The starting design is a three-helix minibinder of 67 residues, set against a largely helical surface of chorismate mutase from a flowering plant.

Target sequence: MFLYPAGASINMNNNIRSLYFEKLLPLFIVGGDDGNYVPTVQSDLASLQSLSRRIHYGRFVAEVKYRDAPQDYEPAIRAKDRNALMKLLTSESVEEMVKRRVEKKAMVFGQNVTLGDDNDNRPRYKIDPLVISRIYGEWVIPLTKIVQVEYLLRRLD

Starting design: MDKKYYSKKEEKEILKEALKVYKKSKKKGGASQALENSKIFQKILNPPDPKNPEDQKIIKFLKEEEQ

In silico complex, binder last:
Amino acid sequence: MFLYPAGASINMNNNIRSLYFEKLLPLFIVGGDDGNYVPTVQSDLASLQSLSRRIHYGRFVAEVKYRDAPQDYEPAIRAKDRNALMKLLTSESVEEMVKRRVEKKAMVFGQNVTLGDDNDNRPRYKIDPLVISRIYGEWVIPLTKIVQVEYLLRRLD
Amino acid sequence: MDKKYYSKKEEKEILKEALKVYKKSKKKGGASQALENSKIFQKILNPPDPKNPEDQKIIKFLKEEEQ
């Protein structure tokens, strides 16, 4: 078992569900037609499952960070200091690289044009890659860090 | 061990909630666009699959950025 047992029980699914319907889904609904909603709602469910897996991966990230340098985290863990743990887990340069990486992925997956070097076509993105970057910066990264904080708080139990 | 995805009851509630959103926005459209956007979002959230030809493009692109 890779995860420390007390940390494996962390579950943010209610927060993630609220976030999705309140903040994320309105960004995906951009004009269109009236169609068969069944495939679309099934895709929303798949998005929520993927989002939950991505955010809860923070438990594994926290375990690796702890194993690499326990002395960096143990004083804040013993003090139950969530703010200190959040500060230790925050790297603006790493988080900016994550946002740029997802922006580039959105450019690649979101293109509507062929790769046949058609110079009279501009790349068109189905969703704005900067919107994806914002989703990560404002919600995905912070929630993943919260999972890491809660995991570390339980690591010495 | 905690589940990391939604239960079957929660899945049913999620499907009903999403359907209400699209029915309320019907005159404004958006369900077909939301479908495409959610599929892209899933691709971004998931690790790329090296056996999938579309994902191979992203693997090559990300590798070239590291060079």

The binder's opening loop and first helix lie along the target's Arg17, Phe21 and the stretch from Tyr37 to Gln49. Its second helix reaches a hydrophobic patch around the target's Phe28, Leu51 and Ile135, and its third rests near the target's Val108 and Phe109. All structures and binding effects described here are computed predictions, and none has been measured. Each mutant is compared with the parent, the best design up to that point.

## Mutant 1: positions 13 and 19

Binder Glu13, salt-bridged to the target's Arg17, goes to Asp, and Leu19, which rests on the target's Tyr37, goes to Gln. Binding is expected to stay about the same, so the parent is kept. Both new side chains merely graze their old partners, which suggests that neither original contact is essential.

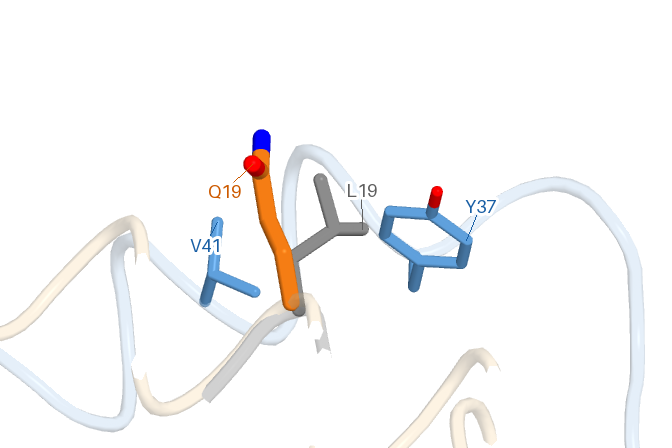
Leu19 to Gln beside the target's Tyr37 and Val41, with the old side chain gray, the new one orange and target residues blue, as in all close-ups. Each close-up shows one of several predicted models, with close polar atoms joined by dashes; the text goes by what most predictions agree on, which may be fewer bonds.

## Mutant 2: positions 14 and 17

The replacements are Ile14 to Leu and Glu17 to Leu. Ile14 sits among the target's Arg17, Phe21, Leu45 and Leu48, while Glu17 pairs with that arginine and leans on Phe21. This mutant is expected to be a weaker binder. Leu14 keeps the same neighbors, but the target's Arg17 loses its salt bridges to both position 17 and binder Glu13, a plausible cause.

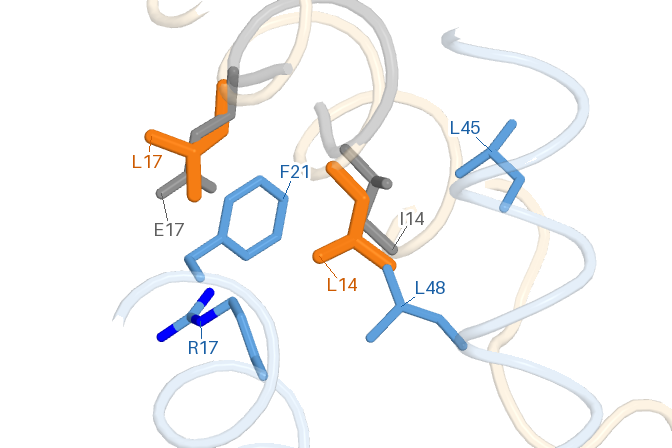
Ile14 to Leu and Glu17 to Leu, with the target's Arg17, Phe21, Leu45 and Leu48.

## Mutant 3: positions 18 and 29

Binder Ala18, facing the target's Phe21, Val41 and Asp44, becomes Phe. Gly29, skimming the target's loop around Gly32, becomes Lys. No appreciable change in binding is expected, and the parent stays. The ring reaches further, to the target's Tyr20 and Leu25, while the lysine remains peripheral. There seems to be room at position 18, though filling it brings no evident gain.

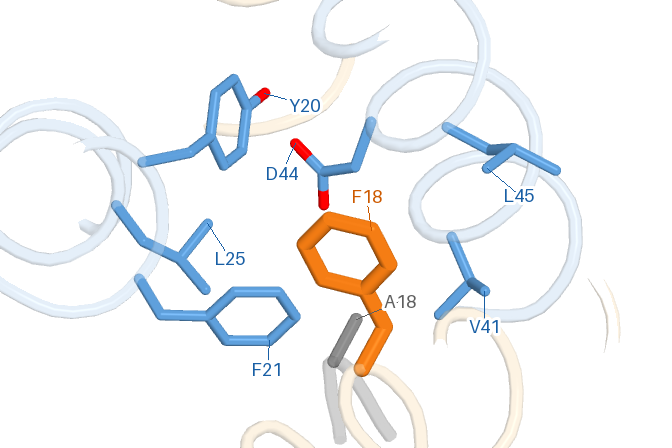
Ala18 to Phe among the target's Tyr20, Phe21, Leu25, Val41, Asp44 and Leu45.

## Mutant 4: positions 13 and 43

Here Glu13 to Leu alters a partner of the target's Arg17, and Lys43 to Glu alters a side chain lying against the target's Phe109. Together they are expected to hurt. Glu43 still meets the ring, but Leu13 has no lasting contact. Since Asp was tolerated at 13, negative charge there may matter more than a close salt bridge, although the charge reversal at 43 could also be responsible.

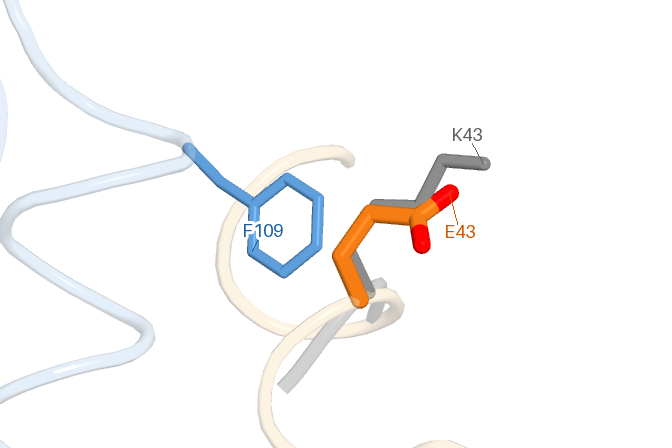
Lys43 to Glu next to the target's Phe109.

## Mutant 5: positions 35 and 39

In the second helix, Leu35 goes to Glu and Lys39 to Leu. The leucine covers the target's Pro39 and Thr40, and the lysine just brushes its Ser43. A weaker binder is expected. Both positions keep their neighbors, so the contacts offer little explanation. A carboxylate may be a poor cover for the nonpolar proline ring.

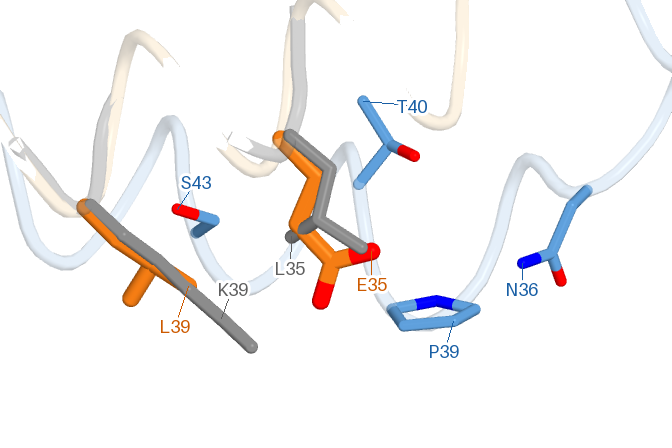
Leu35 to Glu and Lys39 to Leu, with the target's Asn36, Pro39, Thr40 and Ser43.

## Mutant 6: positions 25 and 61

Binder Ser25, only lightly touching the target's Ile29, changes to Asp, and Phe61, against the target's Val108, changes to Tyr. The pair is expected to be roughly neutral and is not carried forward. Both contacts persist, and tyrosine presumably offers the valine much the same aromatic face.

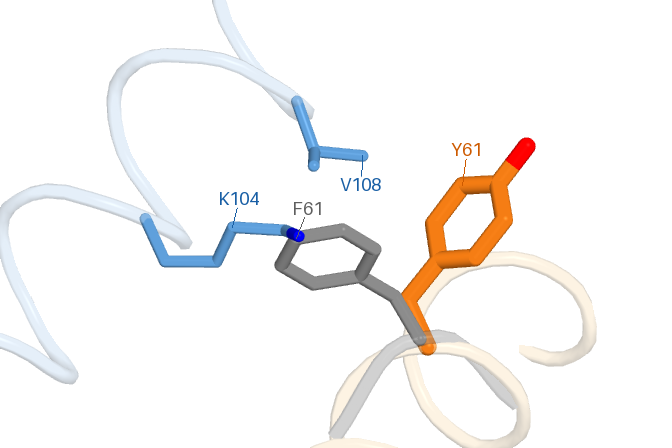
Phe61 to Tyr near the target's Lys104 and Val108.

## Mutant 7: positions 6 and 61

This mutant combines Tyr6 to Asn with Phe61 to Leu, the latter at the contact with the target's Val108. Tyr6 nestles among the target's Asn13, Arg17, Leu48 and Gln49, hydrogen-bonding to the backbone of Asn13 and Arg17. The replacements are expected to hurt. Asn6 holds nothing steadily, Leu61 moves to the target's Lys104, and binder Glu11, Ile14 and Leu15 each lose contact with a partner. The tyrosine probably anchors this end of the binder.

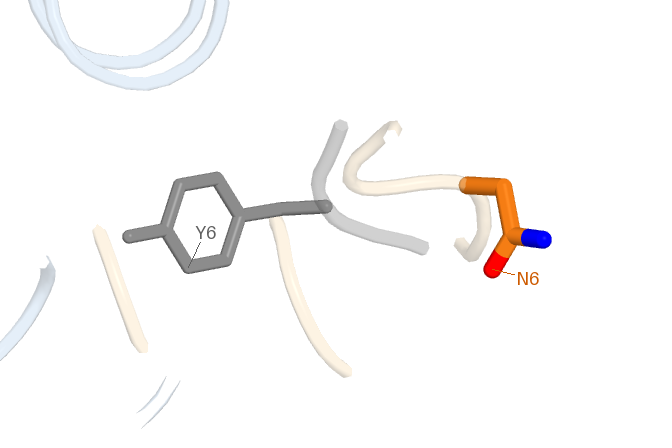
Tyr6 to Asn, with the old binder laid onto the new pose and no target residue near enough to draw.

## Mutant 8: positions 46 and 58

Binder Asn46, in a loop skirting the target's Ser50, Arg53 and Lys105, becomes Glu. Ile58, bedded against the target's Lys105, Val108 and Phe109, becomes Met. The result is expected to be a much weaker binder. The prediction no longer places it reliably, so there are no new contacts to interpret, and neither replacement can be singled out.

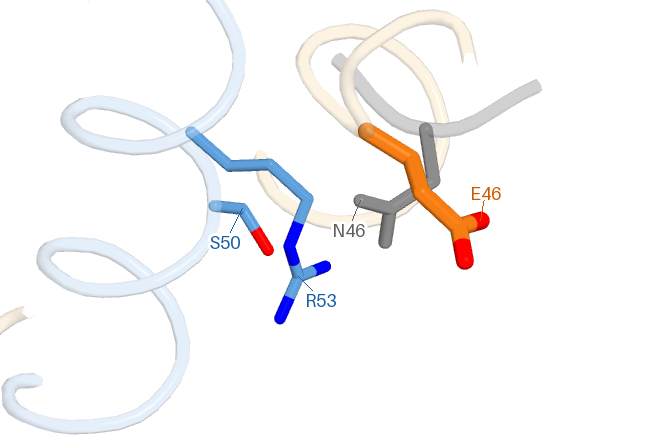
Asn46 to Glu, with the target's Ser50 and Arg53.

## Mutant 9: positions 6 and 55

Tyr6 to Asn, at the site between the target's Asn13 and Gln49, now accompanies Asp55 to Gln, at a residue glancing off the target's Phe109. These changes are expected to hurt badly. The binder shifts, Asn6 only skims the target's Leu45 and Gln49, and Gln55 finds no stable partner. The first helix loosens as in mutant 7, supporting an anchoring role for Tyr6, though position 55 may add to the loss.

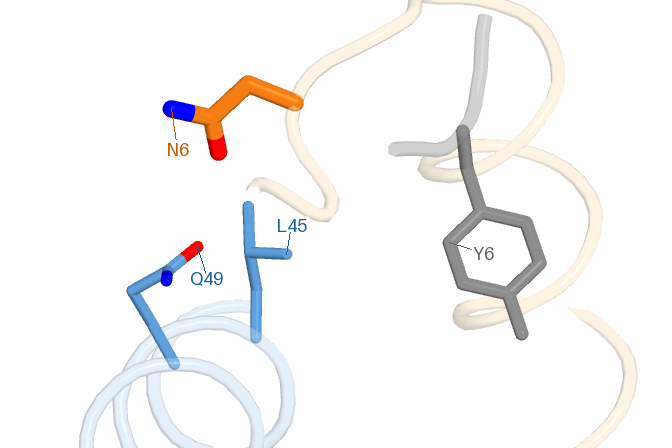
Tyr6 to Asn near the target's Leu45 and Gln49, with the old binder laid onto the new pose.

## Mutant 10: positions 38 and 41

Binder Ser38, hydrogen-bonded to the target's Ser43 and Ser47, goes to Pro. Phe41, enclosed by the target's Leu24, Phe28, Leu51 and Ile135, goes to Tyr. The mutant is expected to bind more weakly. The pose moves, Pro38 makes neither hydrogen bond, and Tyr41 lies against the target's Ser47 and Ile132 instead. Proline may distort the helix, and a hydroxyl may suit the oily pocket poorly.

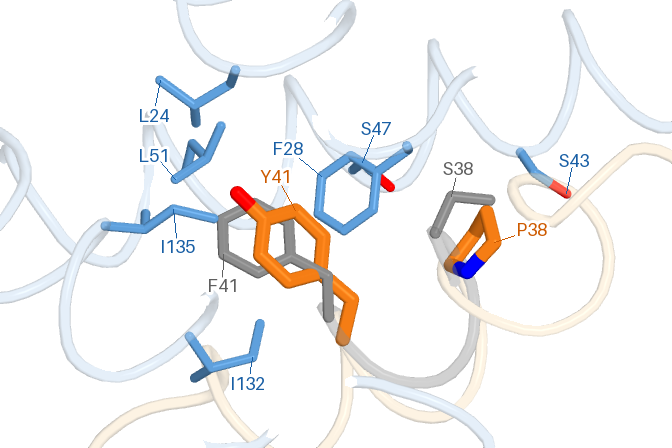
Ser38 to Pro and Phe41 to Tyr, with the target's Leu24, Phe28, Ser43, Ser47, Leu51, Ile132 and Ile135.

## Mutant 11: positions 17 and 38

Glu17 to Asp shortens a partner of the target's Arg17 and Phe21, while Ser38 to Ile changes the residue bonded to the target's Ser43 and Ser47. The combination is expected to hurt. Asp17 retains both contacts. Ile38 meets the target's Phe28, Ser43 and Asp44 without hydrogen bonds, and binder Gln42 loses its bond to the Ser43 side chain. As with proline, disruption of this polar network is a likely cause.

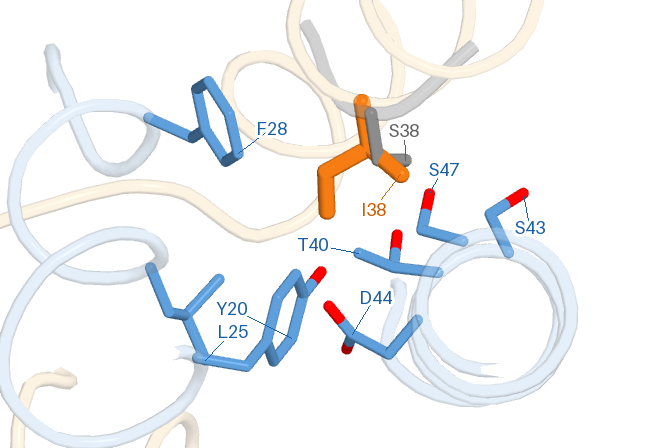
Ser38 to Ile amid target residues including Phe28, Ser43, Asp44 and Ser47.

## Mutant 12: positions 13 and 34

Binder Glu13, paired with the target's Arg17, is changed to Ile, and Ala34, tucked against the target's Phe28 and Ile29, to Val. This is expected to give a weaker binder. Ile13 makes no lasting contact. Val34 adds the target's Leu25 and Thr40, but binder Leu19 and Lys23 come away from the target's Tyr37. The branched side chain may act as a wedge, and the lost charge at 13 may also count.

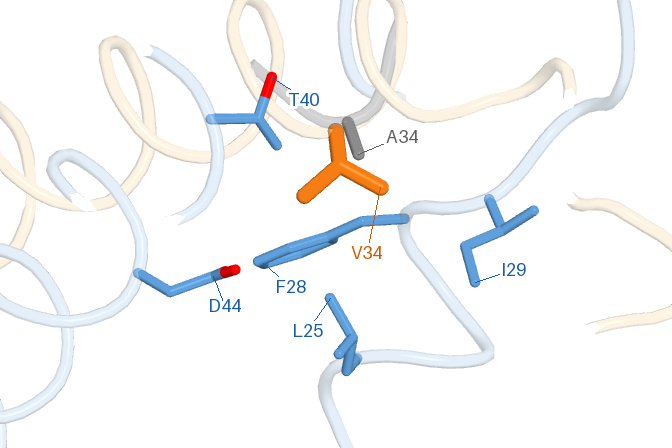
Ala34 to Val, with the target's Leu25, Phe28, Ile29, Thr40 and Asp44.

## Mutant 13: positions 17 and 40

The replacements are Glu17 to Ile, facing the target's Arg17 and Phe21, and Ile40 to Leu, facing its Phe109, Lys126 and Ile127. They are expected to hurt. Ile17 keeps the ring contact but cannot form a salt bridge, and Leu40 trades the target's Lys126 for Gly110. The echo of mutant 2 suggests that hydrophobic contact at 17 does not make up for the charge.

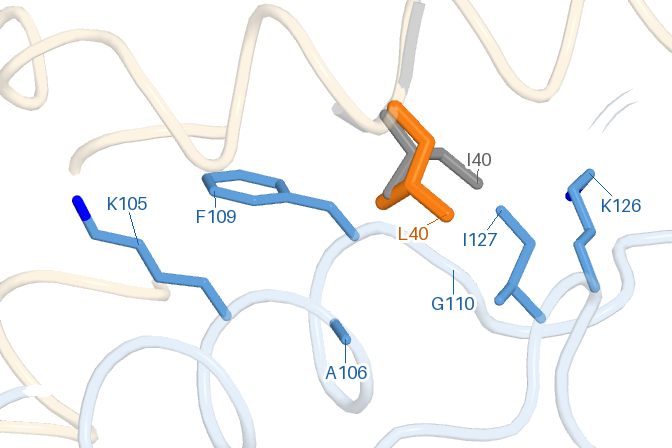
Ile40 to Leu among target residues including Phe109, Gly110, Lys126 and Ile127.

## Mutant 14: positions 15 and 34

Binder Leu15, lying over the target's Val41 and Leu45, becomes Gln, and Ala34, beside the target's Phe28 and Ile29, becomes Asp. A far weaker binder is expected. Gln15 keeps its neighbors, while Asp34 loses Phe28. Both put polar groups against nonpolar surface, probably shedding water without compensation, a cost that is especially high for a charge.

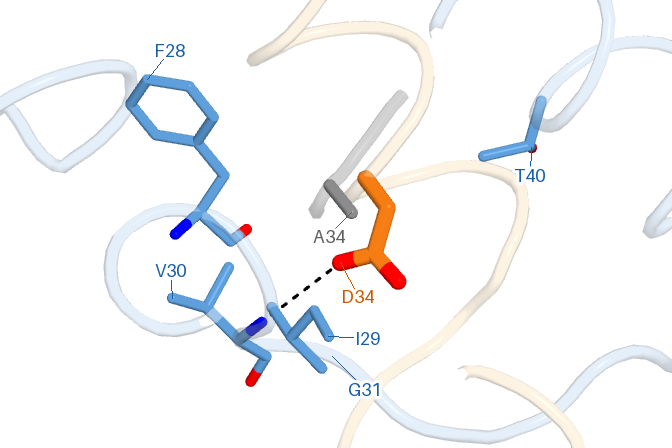
Ala34 to Asp, with the target's Phe28, Ile29, Val30, Gly31 and Thr40.

## Mutant 15: positions 15 and 55

Leu15 to Phe enlarges the residue on the target's Val41 and Leu45, and Asp55 to Tyr enlarges one at the fringe of its Phe109. The pair is expected to hurt greatly. Phe15 adds the target's Val38, and Tyr55 has no steady partner, so the contacts do not explain the size of the loss. Position 15 may need leucine's shape as well as its hydrophobicity, but Asp55 is also missing from mutant 9 and could matter itself.

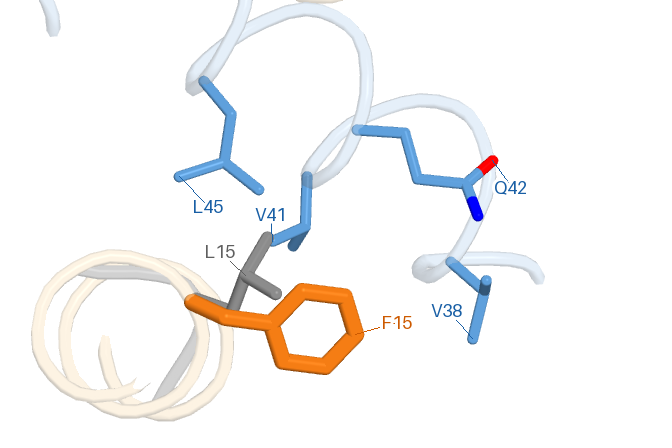
Leu15 to Phe against the target's Val38, Val41, Gln42 and Leu45.

## Mutant 16: positions 34 and 52

Binder Ala34, against the target's Phe28 and Ile29, goes to Ser, and Asn52, a loop residue without a regular partner, goes to Asp. This mutant is expected to be a stronger binder and becomes the parent. Ser34 keeps both contacts, Asp52 comes just within reach of the target's Arg54 and Val98, and binder Ser32 gains hydrogen bonds to the target's Asp34 and Asn36. Serine may fit where Val and Asp do not because it is small and uncharged, while Asp52 may suit its basic surroundings. Their contributions cannot be separated.

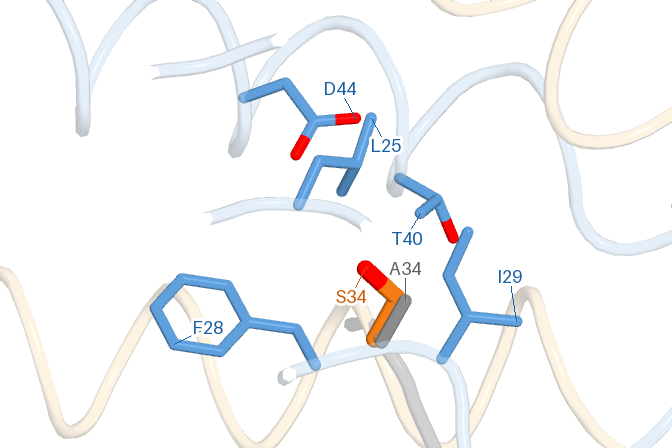
Ala34 to Ser, with the target's Leu25, Phe28, Ile29, Thr40 and Asp44.

## Mutant 17: positions 4 and 45

In the new parent, Lys4 goes to Gly and Leu45 to His. Lys4 hydrogen-bonds to the target's Ala8, Ile10 and Ser52 and touches His56, but sits near the like charge of Arg59. Leu45 contacts the target's Ser50, Leu51 and Arg54. Binding is expected to be essentially unchanged, and neither replacement is kept. Gly4 makes only faint contact, while His45 stays on Arg54 and hydrogen-bonds to the target's Tyr136. Lost contacts may be offset by this bond and by reduced repulsion.

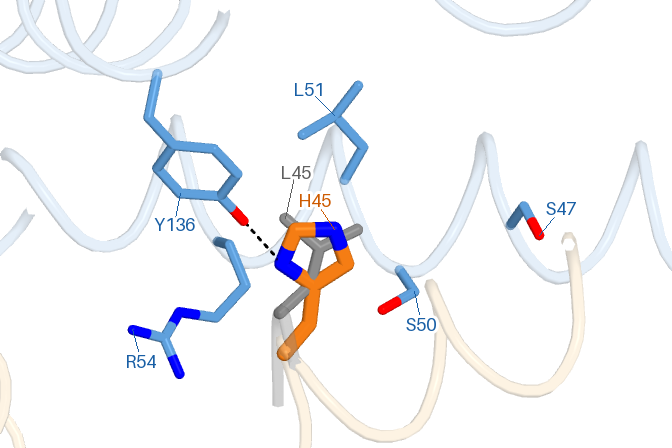
Leu45 to His among the target's Ser47, Ser50, Leu51, Arg54 and Tyr136.

## Mutant 18: positions 25 and 57

Binder Ser25, grazing the target's Ile29, becomes Asn, and Lys57, just reaching the target's Val64 and Lys65, becomes Tyr. The replacements are expected to help, and both are kept. Asn25 has no steady contact, whereas the new tyrosine settles against the target's Val61, Val64 and Lys65. Covering the valines and removing a positive charge near a lysine is the likelier source of the gain, though it is not tested alone.

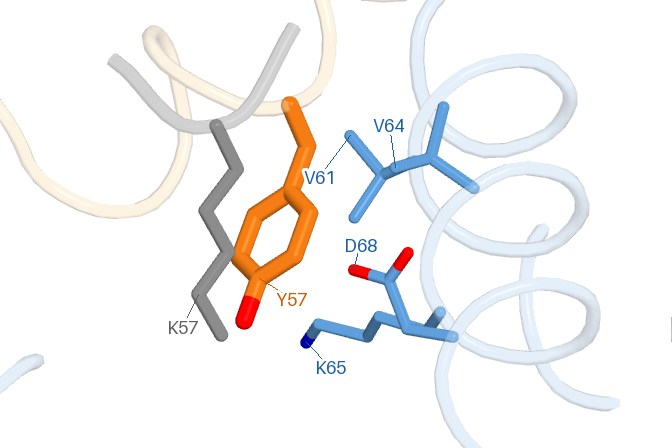
Lys57 to Tyr, with the target's Val61, Val64, Lys65 and Asp68.

## The final design and its interface

Mutant 18 is the best design overall, carrying Ser25 to Asn, Ala34 to Ser, Asn52 to Asp and Lys57 to Tyr. It is expected to be a much stronger binder than the starting design, and its interface is predicted with confidence.

Final design: MDKKYYSKKEEKEILKEALKVYKKNKKKGGASQSLENSKIFQKILNPPDPKDPEDQYIIKFLKEEEQ

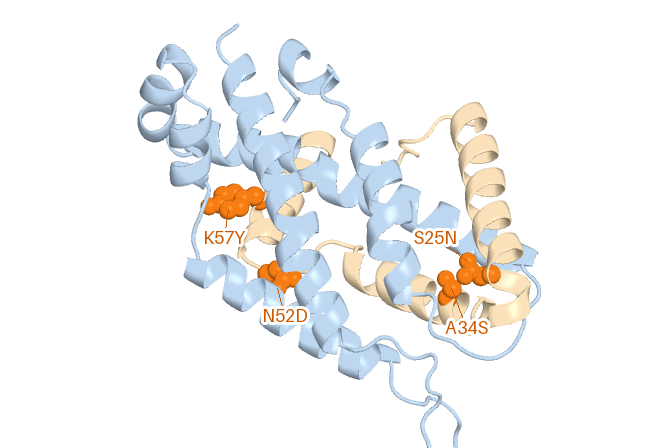
The final complex, with the target pale blue, the binder pale orange and side chains that differ from the start as orange spheres.

The third helix has left the target's Val108 and Phe109 and now lies along its Phe60, Val61 and Val64. Binder Asp49 and Asp52 form salt bridges with the target's Arg101 and Lys105.

Because every mutant pairs two replacements, preferences at single positions remain inferences. The predictions favor a hydrophobic core of binder Ile14 and Leu15 on the target's Leu45, Leu35 on its Pro39, and Phe41 in the pocket by its Phe28. They favor tyrosines at binder position 6, by the target's Asn13 and Gln49, and at 57, on its Val61 and Val64. Acidic side chains suit binder positions 13 and 17, facing the target's Arg17, and position 52, facing its Arg101 and Lys105. Position 34 does best small and uncharged, and 38 as a serine bonded to the target's serines.

The same predictions argue against removing the ring at binder position 6, placing hydrophobic residues at 13, 17 or 38, adding bulk or charge at 34, and replacing Leu15 with a polar or aromatic side chain. Changes to Asp55, or to Asn46 and Ile58 together, also call for caution, although the reason is unresolved.